# Designing a nanobody against an HTH gntR-type domain-containing protein

The site on this HTH gntR-type domain-containing protein is largely helical and very polar. Glutamates, lysines and amide side chains surround a few hydrophobic residues, so a binder has to cover groups that are well solvated in water and compensate them for the loss. No experiments were used here: all structures and effects on binding are computed predictions.

Target sequence: MKILISNTSNLAIYEQIIRQIKDAVIAKEIQEGEPLPSIRSLAKDLQISVITTKRAYEELEKEGLIYSVAGKGFYVAKQNTNMLKEKKIQILEEELGKLALEWKRAGLTKEDMTDYIEVLFEEL

Starting nanobody (VHH): EVQLVESGGGLVQAGGSLRLSCAASGFTSKLYTDYWYRQAPGKEREWVAAISNRGRTFYADSVKGRFTISRDNSKNTVYLQMNSLKPEDTAVYYCNVNLRYVGEPSENYWGQGTQVTVSS

Backbone model:
Amino acid sequence: MKILISNTSNLAIYEQIIRQIKDAVIAKEIQEGEPLPSIRSLAKDLQISVITTKRAYEELEKEGLIYSVAGKGFYVAKQNTNMLKEKKIQILEEELGKLALEWKRAGLTKEDMTDYIEVLFEEL
Amino acid sequence: EVQLVESGGGLVQAGGSLRLSCAASGFTSKLYTDYWYRQAPGKEREWVAAISNRGRTFYADSVKGRFTISRDNSKNTVYLQMNSLKPEDTAVYYCNVNLRYVGEPSENYWGQGTQVTVSS
């Protein structure tokens, strides 16, 4: 699992960490029972504060994606298939939003997009 | 400010029903998903159900067929209808909303929880 921090992103650093770990879990690049890097190790590798990294891990734990074991660190939690399906749909919606913003910036309309979507689904 | 207030918890016998409500205020995003989570004593918080702003629903296998999530947009309230309750459903139930924005960071808000206790 590789985490890349962008200083040009509009996401806070802890949100970038959350998103990338969540994406890795959803893609099954890391699976149930696998250990995550320690908070200190990840903070060192990314050259960011321990506080920022801890914030990211706490949010992931609140969503049930990871869990802590006292004295041992953090692990990928058991994933419900329906939860993973819901989170995959959220990722698709986010990517569509980014595309729609670029579409609008190019001077294209909602109607242009709708017409194109009709053609796309005929080819699928 | 965003506020989530759960209600409807209580003590019920196995086989009974409860309806939880989560009244939300202080947000206007059209890009959101509402959730119910639960946490039993000594266990990790567990995802239970989700409903998108478009009405698409998802359920954990352990509750599918027994629980129904719904949303009343006019009241900005999410419900969890819990039928055929079992002792293992005993937990504090939390509502959560994930608010998303195009090109902006998402936000998560949590309620304080409501206790559900199912006696055998």

Residues are numbered sequentially along each chain, not by an antibody scheme. In the starting model, the binder's Tyr35, Trp47, Ala50, Phe58 and Arg100 lie along the target helix that carries Asn82, Glu86, Ile89, Gln90 and Glu93. CDR3 also reaches the target's Asn10, Leu11, Glu15 and Leu101, while framework residues meet its Lys62, Glu63 and Tyr67.

## Round 1: G103L and S106N

With G103L and S106N in CDR3, predicted affinity is much lower than for the starting design. The backbone of binder Gly103 originally hydrogen-bonds to target Asn10, while Ser106 only grazes target Glu15. The variant cannot be placed reliably. Leucine may disfavor a loop shape that glycine allows, but the two effects cannot be separated, and neither substitution is kept.

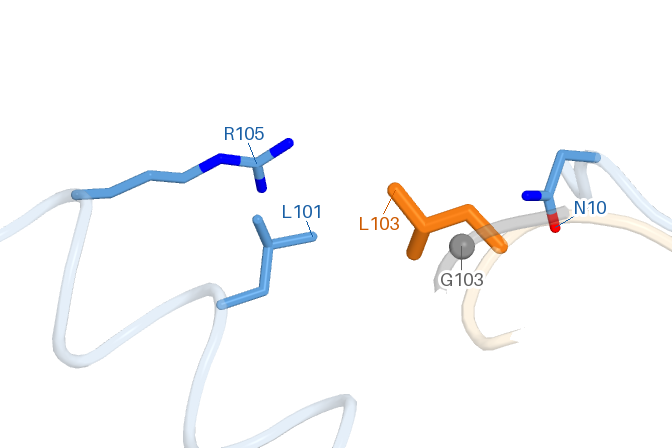
G103L is laid onto the earlier pose, with the old residue in gray, the new one in orange, and target Asn10, Leu101 and Arg105 in blue. Throughout, dashed lines are the polar contacts of just the one model drawn; some don't hold up in repeat predictions, and the text doesn't count them.

## Round 2: F58I and E104I

The pair F58I and E104I is predicted to weaken binding and is dropped. In CDR2, Phe58 rests against target Lys85, Glu86 and Ile89, whereas Glu104 in CDR3 has no consistent partner. A branched isoleucine may cover the helix less well than a flat ring, although the variant's pose is too uncertain to confirm this.

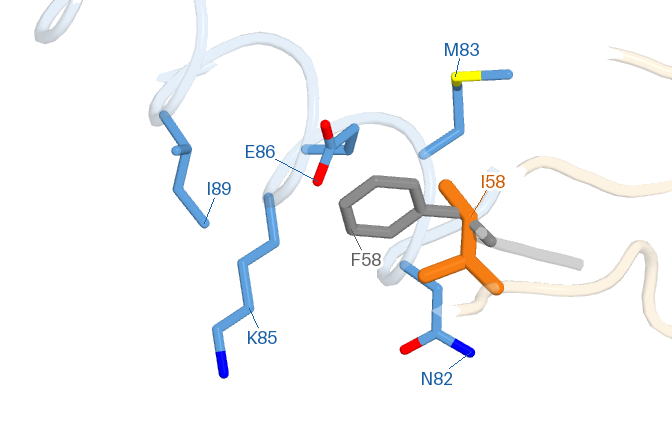
F58I is shown with target Asn82, Met83, Lys85, Glu86 and Ile89.

## Round 3: G103R and E104T

Combining G103R with E104T decreases predicted affinity sharply, so the starting design stands. The glycine that bonds to target Asn10 again acquires a large side chain, and again no dependable pose emerges. Arginine and leucine differ so much that the shared problem may be the loss of glycine, though each comes with a second substitution.

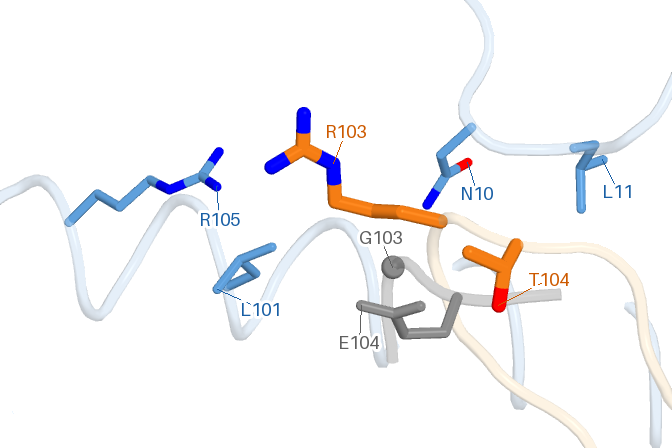
G103R and E104T are laid onto the earlier pose beside target Asn10, Leu11, Leu101 and Arg105.

## Round 4: T33V and F58L

T33V and F58L have a strongly negative predicted effect and are discarded. Thr33 in CDR1 only brushes target Glu86 and Gln90, and valine swaps its hydroxyl for a methyl group. Leucine keeps binder position 58 hydrophobic but removes the ring that lies on the helix. Without a trustworthy model of the complex, either could be responsible.

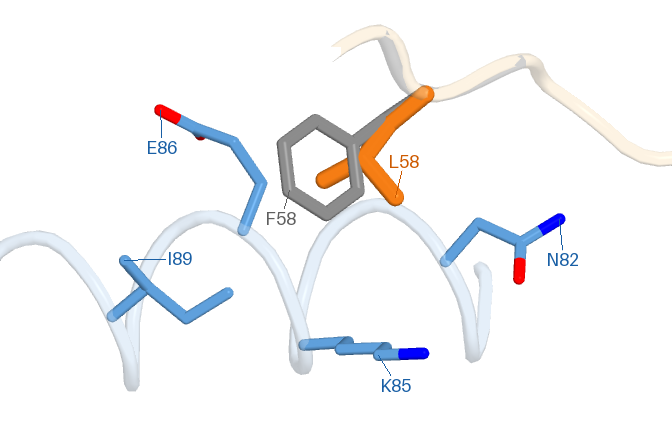
F58L is laid onto the earlier pose near target Asn82, Lys85, Glu86 and Ile89.

## Round 5: F58V and G103E

After F58V and G103E, predicted binding is reduced. Binder Val58 touches target Asn82 and Glu86 but does not reach Lys85 or Ile89. Binder Glu103 gives up the backbone bond to target Asn10 for contact with Leu101 and a salt bridge to Arg105.

Elsewhere, binder Arg56 gains salt bridges to target Glu86 and Glu93, while Tyr35 meets target Met83 and loses its hydrogen bond and packing with Glu86. The new ion pairs apparently do not repay these losses. The starting sequence remains the best design so far.

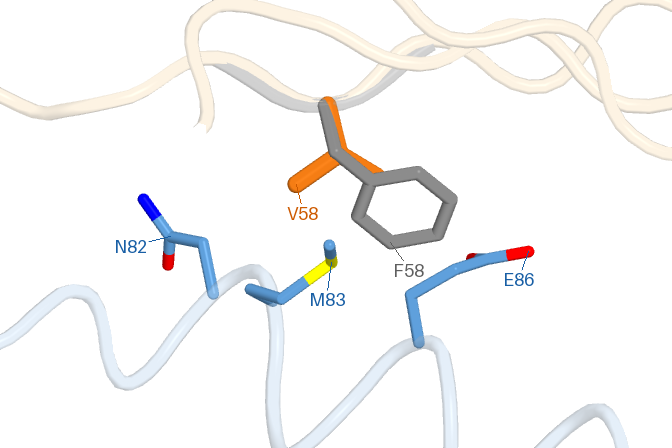
F58V is shown with target Asn82, Met83 and Glu86, with the old binder laid onto the new pose.

## Round 6: S52R and R100Q

S52R together with R100Q increases predicted affinity. Ser52 in CDR2 has no stable contact, but arginine there forms salt bridges with target Glu86 and Glu93 and lies against Ile89. In CDR3, Arg100 gives up its packing on target Gln90 and its bridge to Glu93, leaving a glutamine that only skims the helix.

The binder's net charge is the same, so the benefit plausibly comes from placement: one long, positive side chain now serves two carboxylates. Both substitutions are carried forward.

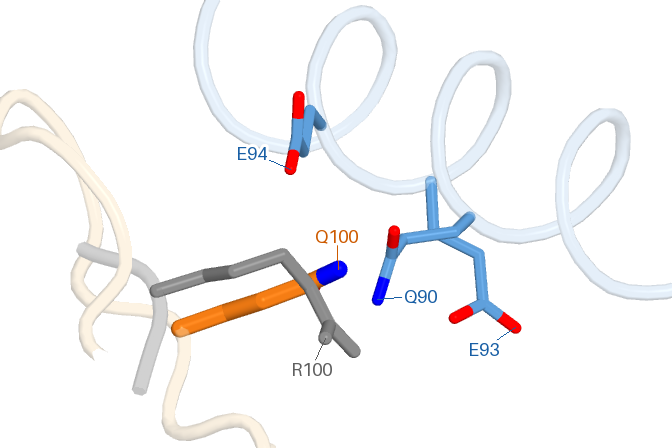
R100Q is shown with target Gln90, Glu93 and Glu94.

## Round 7: A50V and Y59K

With A50V and Y59K in CDR2, predicted affinity is lower than for the round 6 design, and neither is kept. Binder residue 50 still sits against target Glu86, and residue 59 still bonds through its backbone to target Asn82. These unchanged contacts do not explain the decrease.

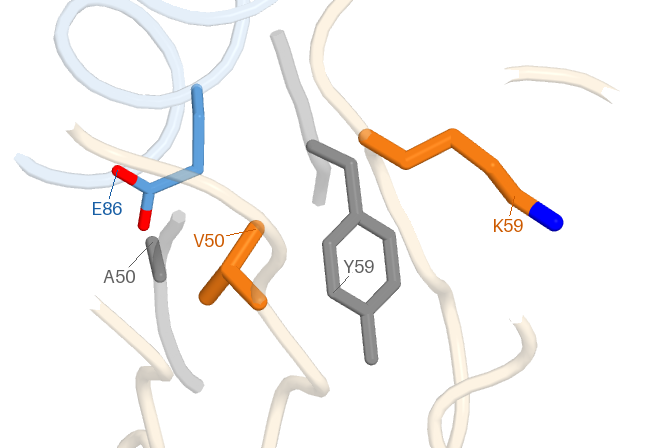
Y59K and A50V appear with target Glu86.

## Round 8: Y59R

Y59R alone leaves predicted binding essentially unchanged and is not adopted. The hydrogen bond to target Asn82 persists, as suits a contact made by the binder's backbone. Tolerance of arginine hints that Val50 is the costlier change in round 7, although lysine need not behave identically.

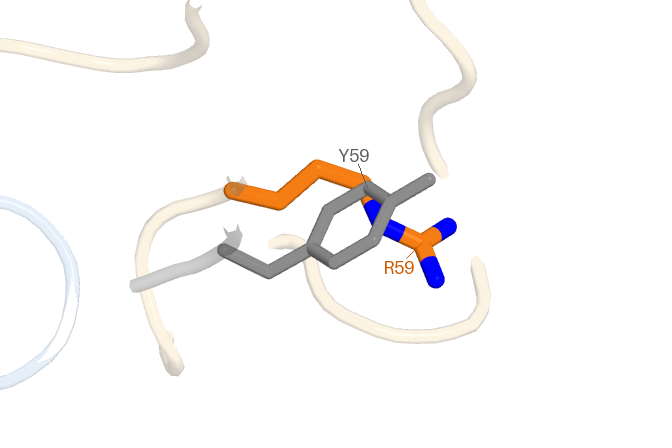
Y59R is shown with no target residue near enough to draw.

## Round 9: E104G and P105S

Predicted binding is improved by E104G and P105S in CDR3. Glu104 has no lasting contact, whereas Gly104 lightly touches target Leu11, Arg19, Glu94 and Lys98. At binder position 105, a faint contact with target Glu15 becomes an equally faint one with Leu11.

Such marginal contacts explain little. Removing a negative charge near an acidic surface may help, as may freeing the loop from proline's constraint. Both substitutions join the best design so far.

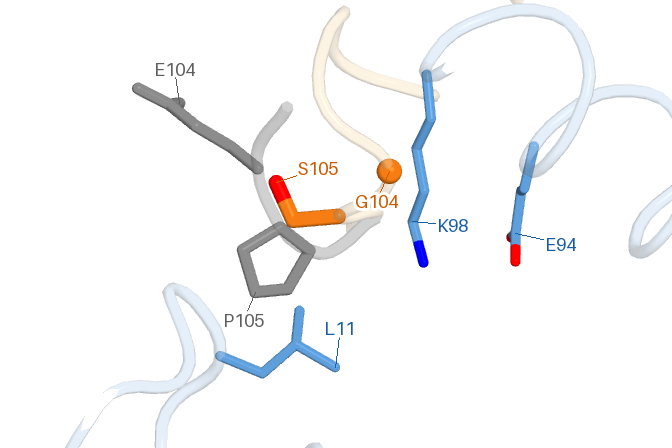
E104G and P105S are shown with target Leu11, Glu94 and Lys98, with the old binder laid onto the new pose.

## Round 10: F58N

On its own, F58N lowers predicted affinity. Binder Asn58 contacts target Asn82 and hydrogen-bonds to Glu86, but the ring's contact with Ile89 disappears. Binder Tyr35 also loses its hold on target Glu86, and new contacts from the binder's Trp47, Asn98 and Gln100 do not appear to compensate. This isolated change suggests that an aromatic surface is worth more here than an added polar bond, and Phe58 stays.

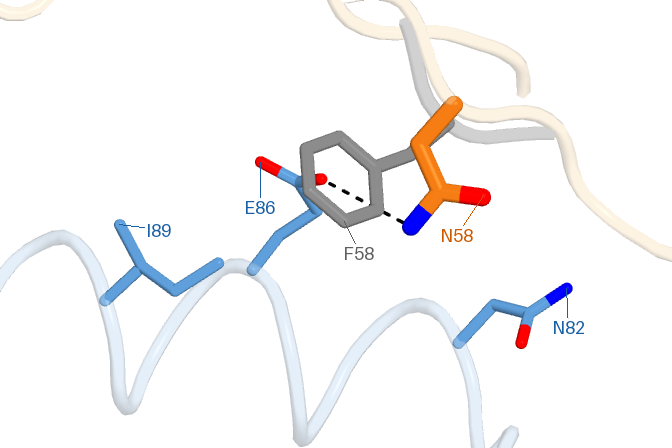
F58N is shown beside target Asn82, Glu86 and Ile89.

## Round 11: F58V and Y59H

The predicted effect of F58V with Y59H is negative, so both are set aside. As in round 5, valine meets target Asn82 and Glu86 but misses Ile89. Binder His59 keeps the backbone bond to target Asn82, yet the hydrogen bonds from binder Tyr35 to Glu86 and binder Asp61 to Asn82 are lost. The recurring loss at Tyr35 suggests that Phe58 helps keep that residue aligned with the helix.

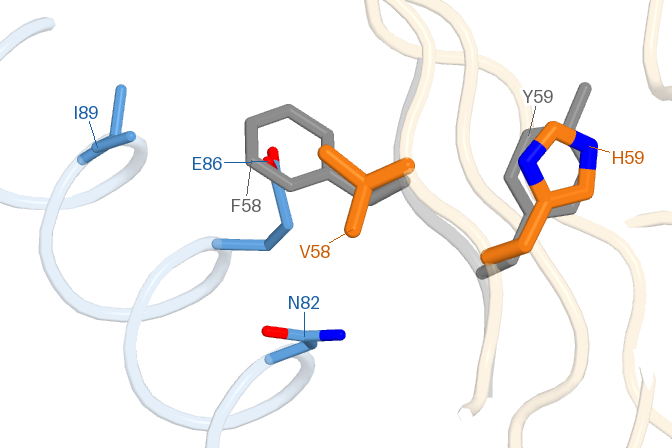
F58V and Y59H appear with target Asn82, Glu86 and Ile89.

## Round 12: R52D and N53S

R52D and N53S are predicted to weaken binding greatly and are rejected. Aspartate removes the binder's salt bridges from position 52 to target Glu86 and Glu93, loses Ile89, and puts a negative charge near Glu93. Binder residue 53 makes no steady contact in either form, so charge reversal is the likelier cause. The binder's Arg54 and Arg56 now pair with target Glu93 without rescuing the variant.

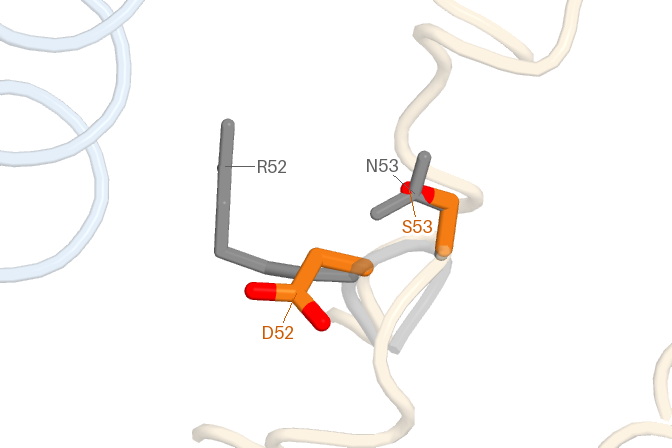
R52D and N53S are shown with the old binder laid onto the new pose and no target residue close enough to draw.

## Round 13: R52N and N98K

Predicted affinity falls steeply with R52N and N98K, and neither is retained. Neutral asparagine cannot reproduce the salt bridges of binder Arg52, while lysine replaces a CDR3 asparagine that hydrogen-bonds to target Gln90. No reliable pose shows the new contacts. Net charge is preserved, which again suggests that the location of a charge matters.

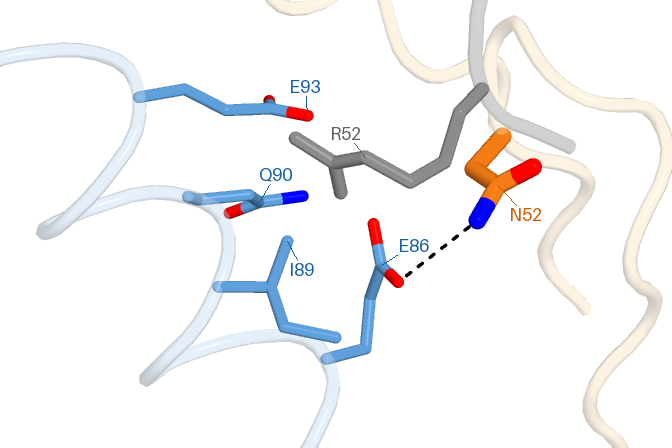
R52N is shown with target Glu86, Ile89, Gln90 and Glu93.

## Round 14: Y35L and S106A

Y35L with S106A gives much lower predicted affinity, and the pair is dropped. Tyr35 in CDR1 lies against target Glu86 and hydrogen-bonds to both Glu86 and Gln90. Leucine, shorter and without a hydroxyl, only grazes these residues and Lys87. Binder residue 106 is peripheral before and after.

The binder's Tyr37 and Asn108 also lose target Glu63, and its Glu44 loses target Tyr67. Tyr35 may therefore help seat the whole interface, though its effect is not isolated.

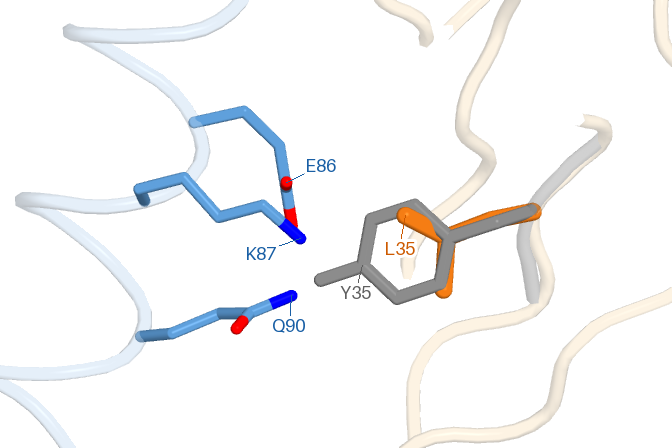
Y35L is shown with target Glu86, Lys87 and Gln90, with the old binder laid onto the new pose.

## Round 15: T33I and G103L

T33I and G103L reduce predicted binding and are not kept. Both add packing, binder Ile33 against target Gln90 and binder Leu103 against target Leu101, and binder Gln100 gains a hydrogen bond to Glu93. However, target Asn10 loses its bond to the CDR3 backbone, and target Gln90 loses its bond to Tyr35. The gains seem a poor exchange for those two bonds.

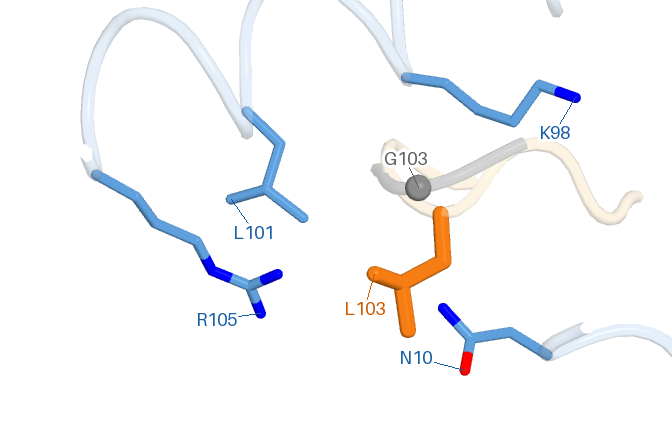
G103L appears with target Asn10, Lys98, Leu101 and Arg105.

## Round 16: R52S

Restoring the original serine through R52S decreases predicted affinity. The binder adopts a different pose, in which Ser52 touches and hydrogen-bonds to target Glu86, but this position's two salt bridges and its contact with Ile89 are gone. As a single substitution, this supports a contribution from Arg52 itself, which is retained.

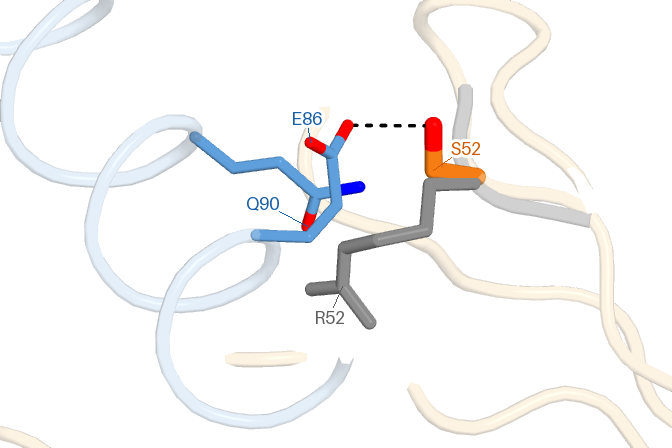
R52S is shown with target Glu86 and Gln90, with the old binder laid onto the new pose.

## Round 17: F58M and G104D

F58M and G104D bring a large decrease in predicted affinity, leaving the round 9 design in place. Flexible methionine replaces the ring that covers target Glu86 and Ile89, and aspartate returns a negative charge to a binder position near target Glu94. Either might be unfavorable, but the variant's placement is too uncertain to tell.

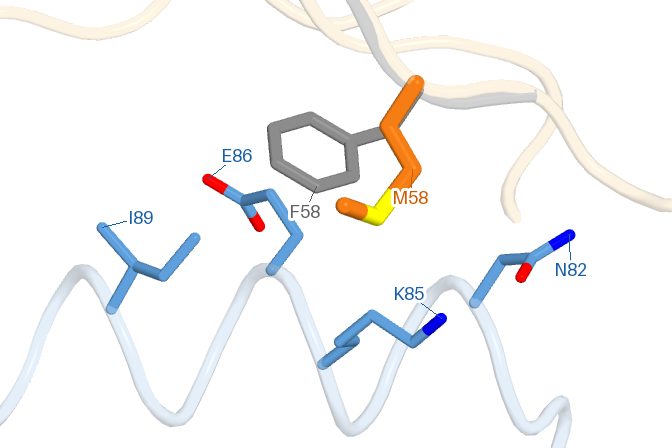
F58M is laid onto the earlier pose beside target Asn82, Lys85, Glu86 and Ile89.

## Round 18: T33R

T33R is predicted to strengthen binding and is carried forward. Where threonine barely reaches target Glu86, arginine extends along Gln90 and forms salt bridges with Glu93 and Glu94. Binder Trp47 gains packing and a hydrogen bond with target Glu86, and binder Glu44 meets target Ala77, although Arg52 loses contact with target Ile89.

Isoleucine at position 33 also reaches Gln90 in round 15, but cannot pair with the glutamates beyond it. Arginine's combination of length and charge is the likely advantage.

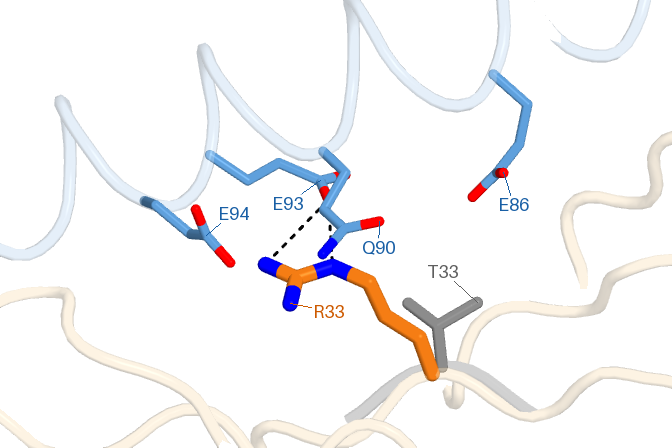
T33R is shown with target Glu86, Gln90, Glu93 and Glu94.

## The final design

The best design overall comes from round 18 and carries T33R, S52R, R100Q, E104G and P105S. Its predicted affinity is much higher than that of the starting nanobody, and its interface is modelled with confidence.

Final sequence: EVQLVESGGGLVQAGGSLRLSCAASGFTSKLYRDYWYRQAPGKEREWVAAIRNRGRTFYADSVKGRFTISRDNSKNTVYLQMNSLKPEDTAVYYCNVNLQYVGGSSENYWGQGTQVTVSS

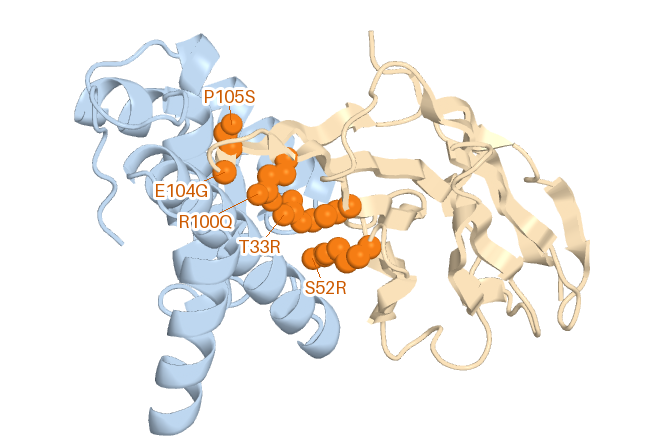
The whole final complex is shown with the target in pale blue, the binder in pale orange, and side chains that differ from the start as orange spheres.

## What this target wants from a binder

The predictions favor long, positive side chains placed where each can reach two glutamates on the target helix. Binder Arg52 pairs with Glu86 and Glu93, and binder Arg33 with Glu93 and Glu94. Single substitutions support both, whereas arginine at position 59 brings no predicted gain.

They also favor aromatic residues along that helix: binder Phe58 to cover target Glu86 and Ile89 and, on less direct evidence, binder Tyr35 to hydrogen-bond with Glu86 and Gln90. The preferred CDR3 has Gly103, which bonds to target Asn10, followed by the small, neutral Gly104 and Ser105. Framework residues such as Tyr37, Trp47 and Trp110 complete the modelled interface but are never varied.

The predictions argue against shortening Arg52 or reversing its charge, and against replacing Phe58 with a smaller or non-aromatic residue. Paired substitutions also caution against bulk at binder positions 50 and 103, an acid at 104, and the loss of Tyr35 or Asn98. Several variants gain contacts yet lose predicted affinity, so any new contact should be weighed against the hydrogen bonds and packing it displaces.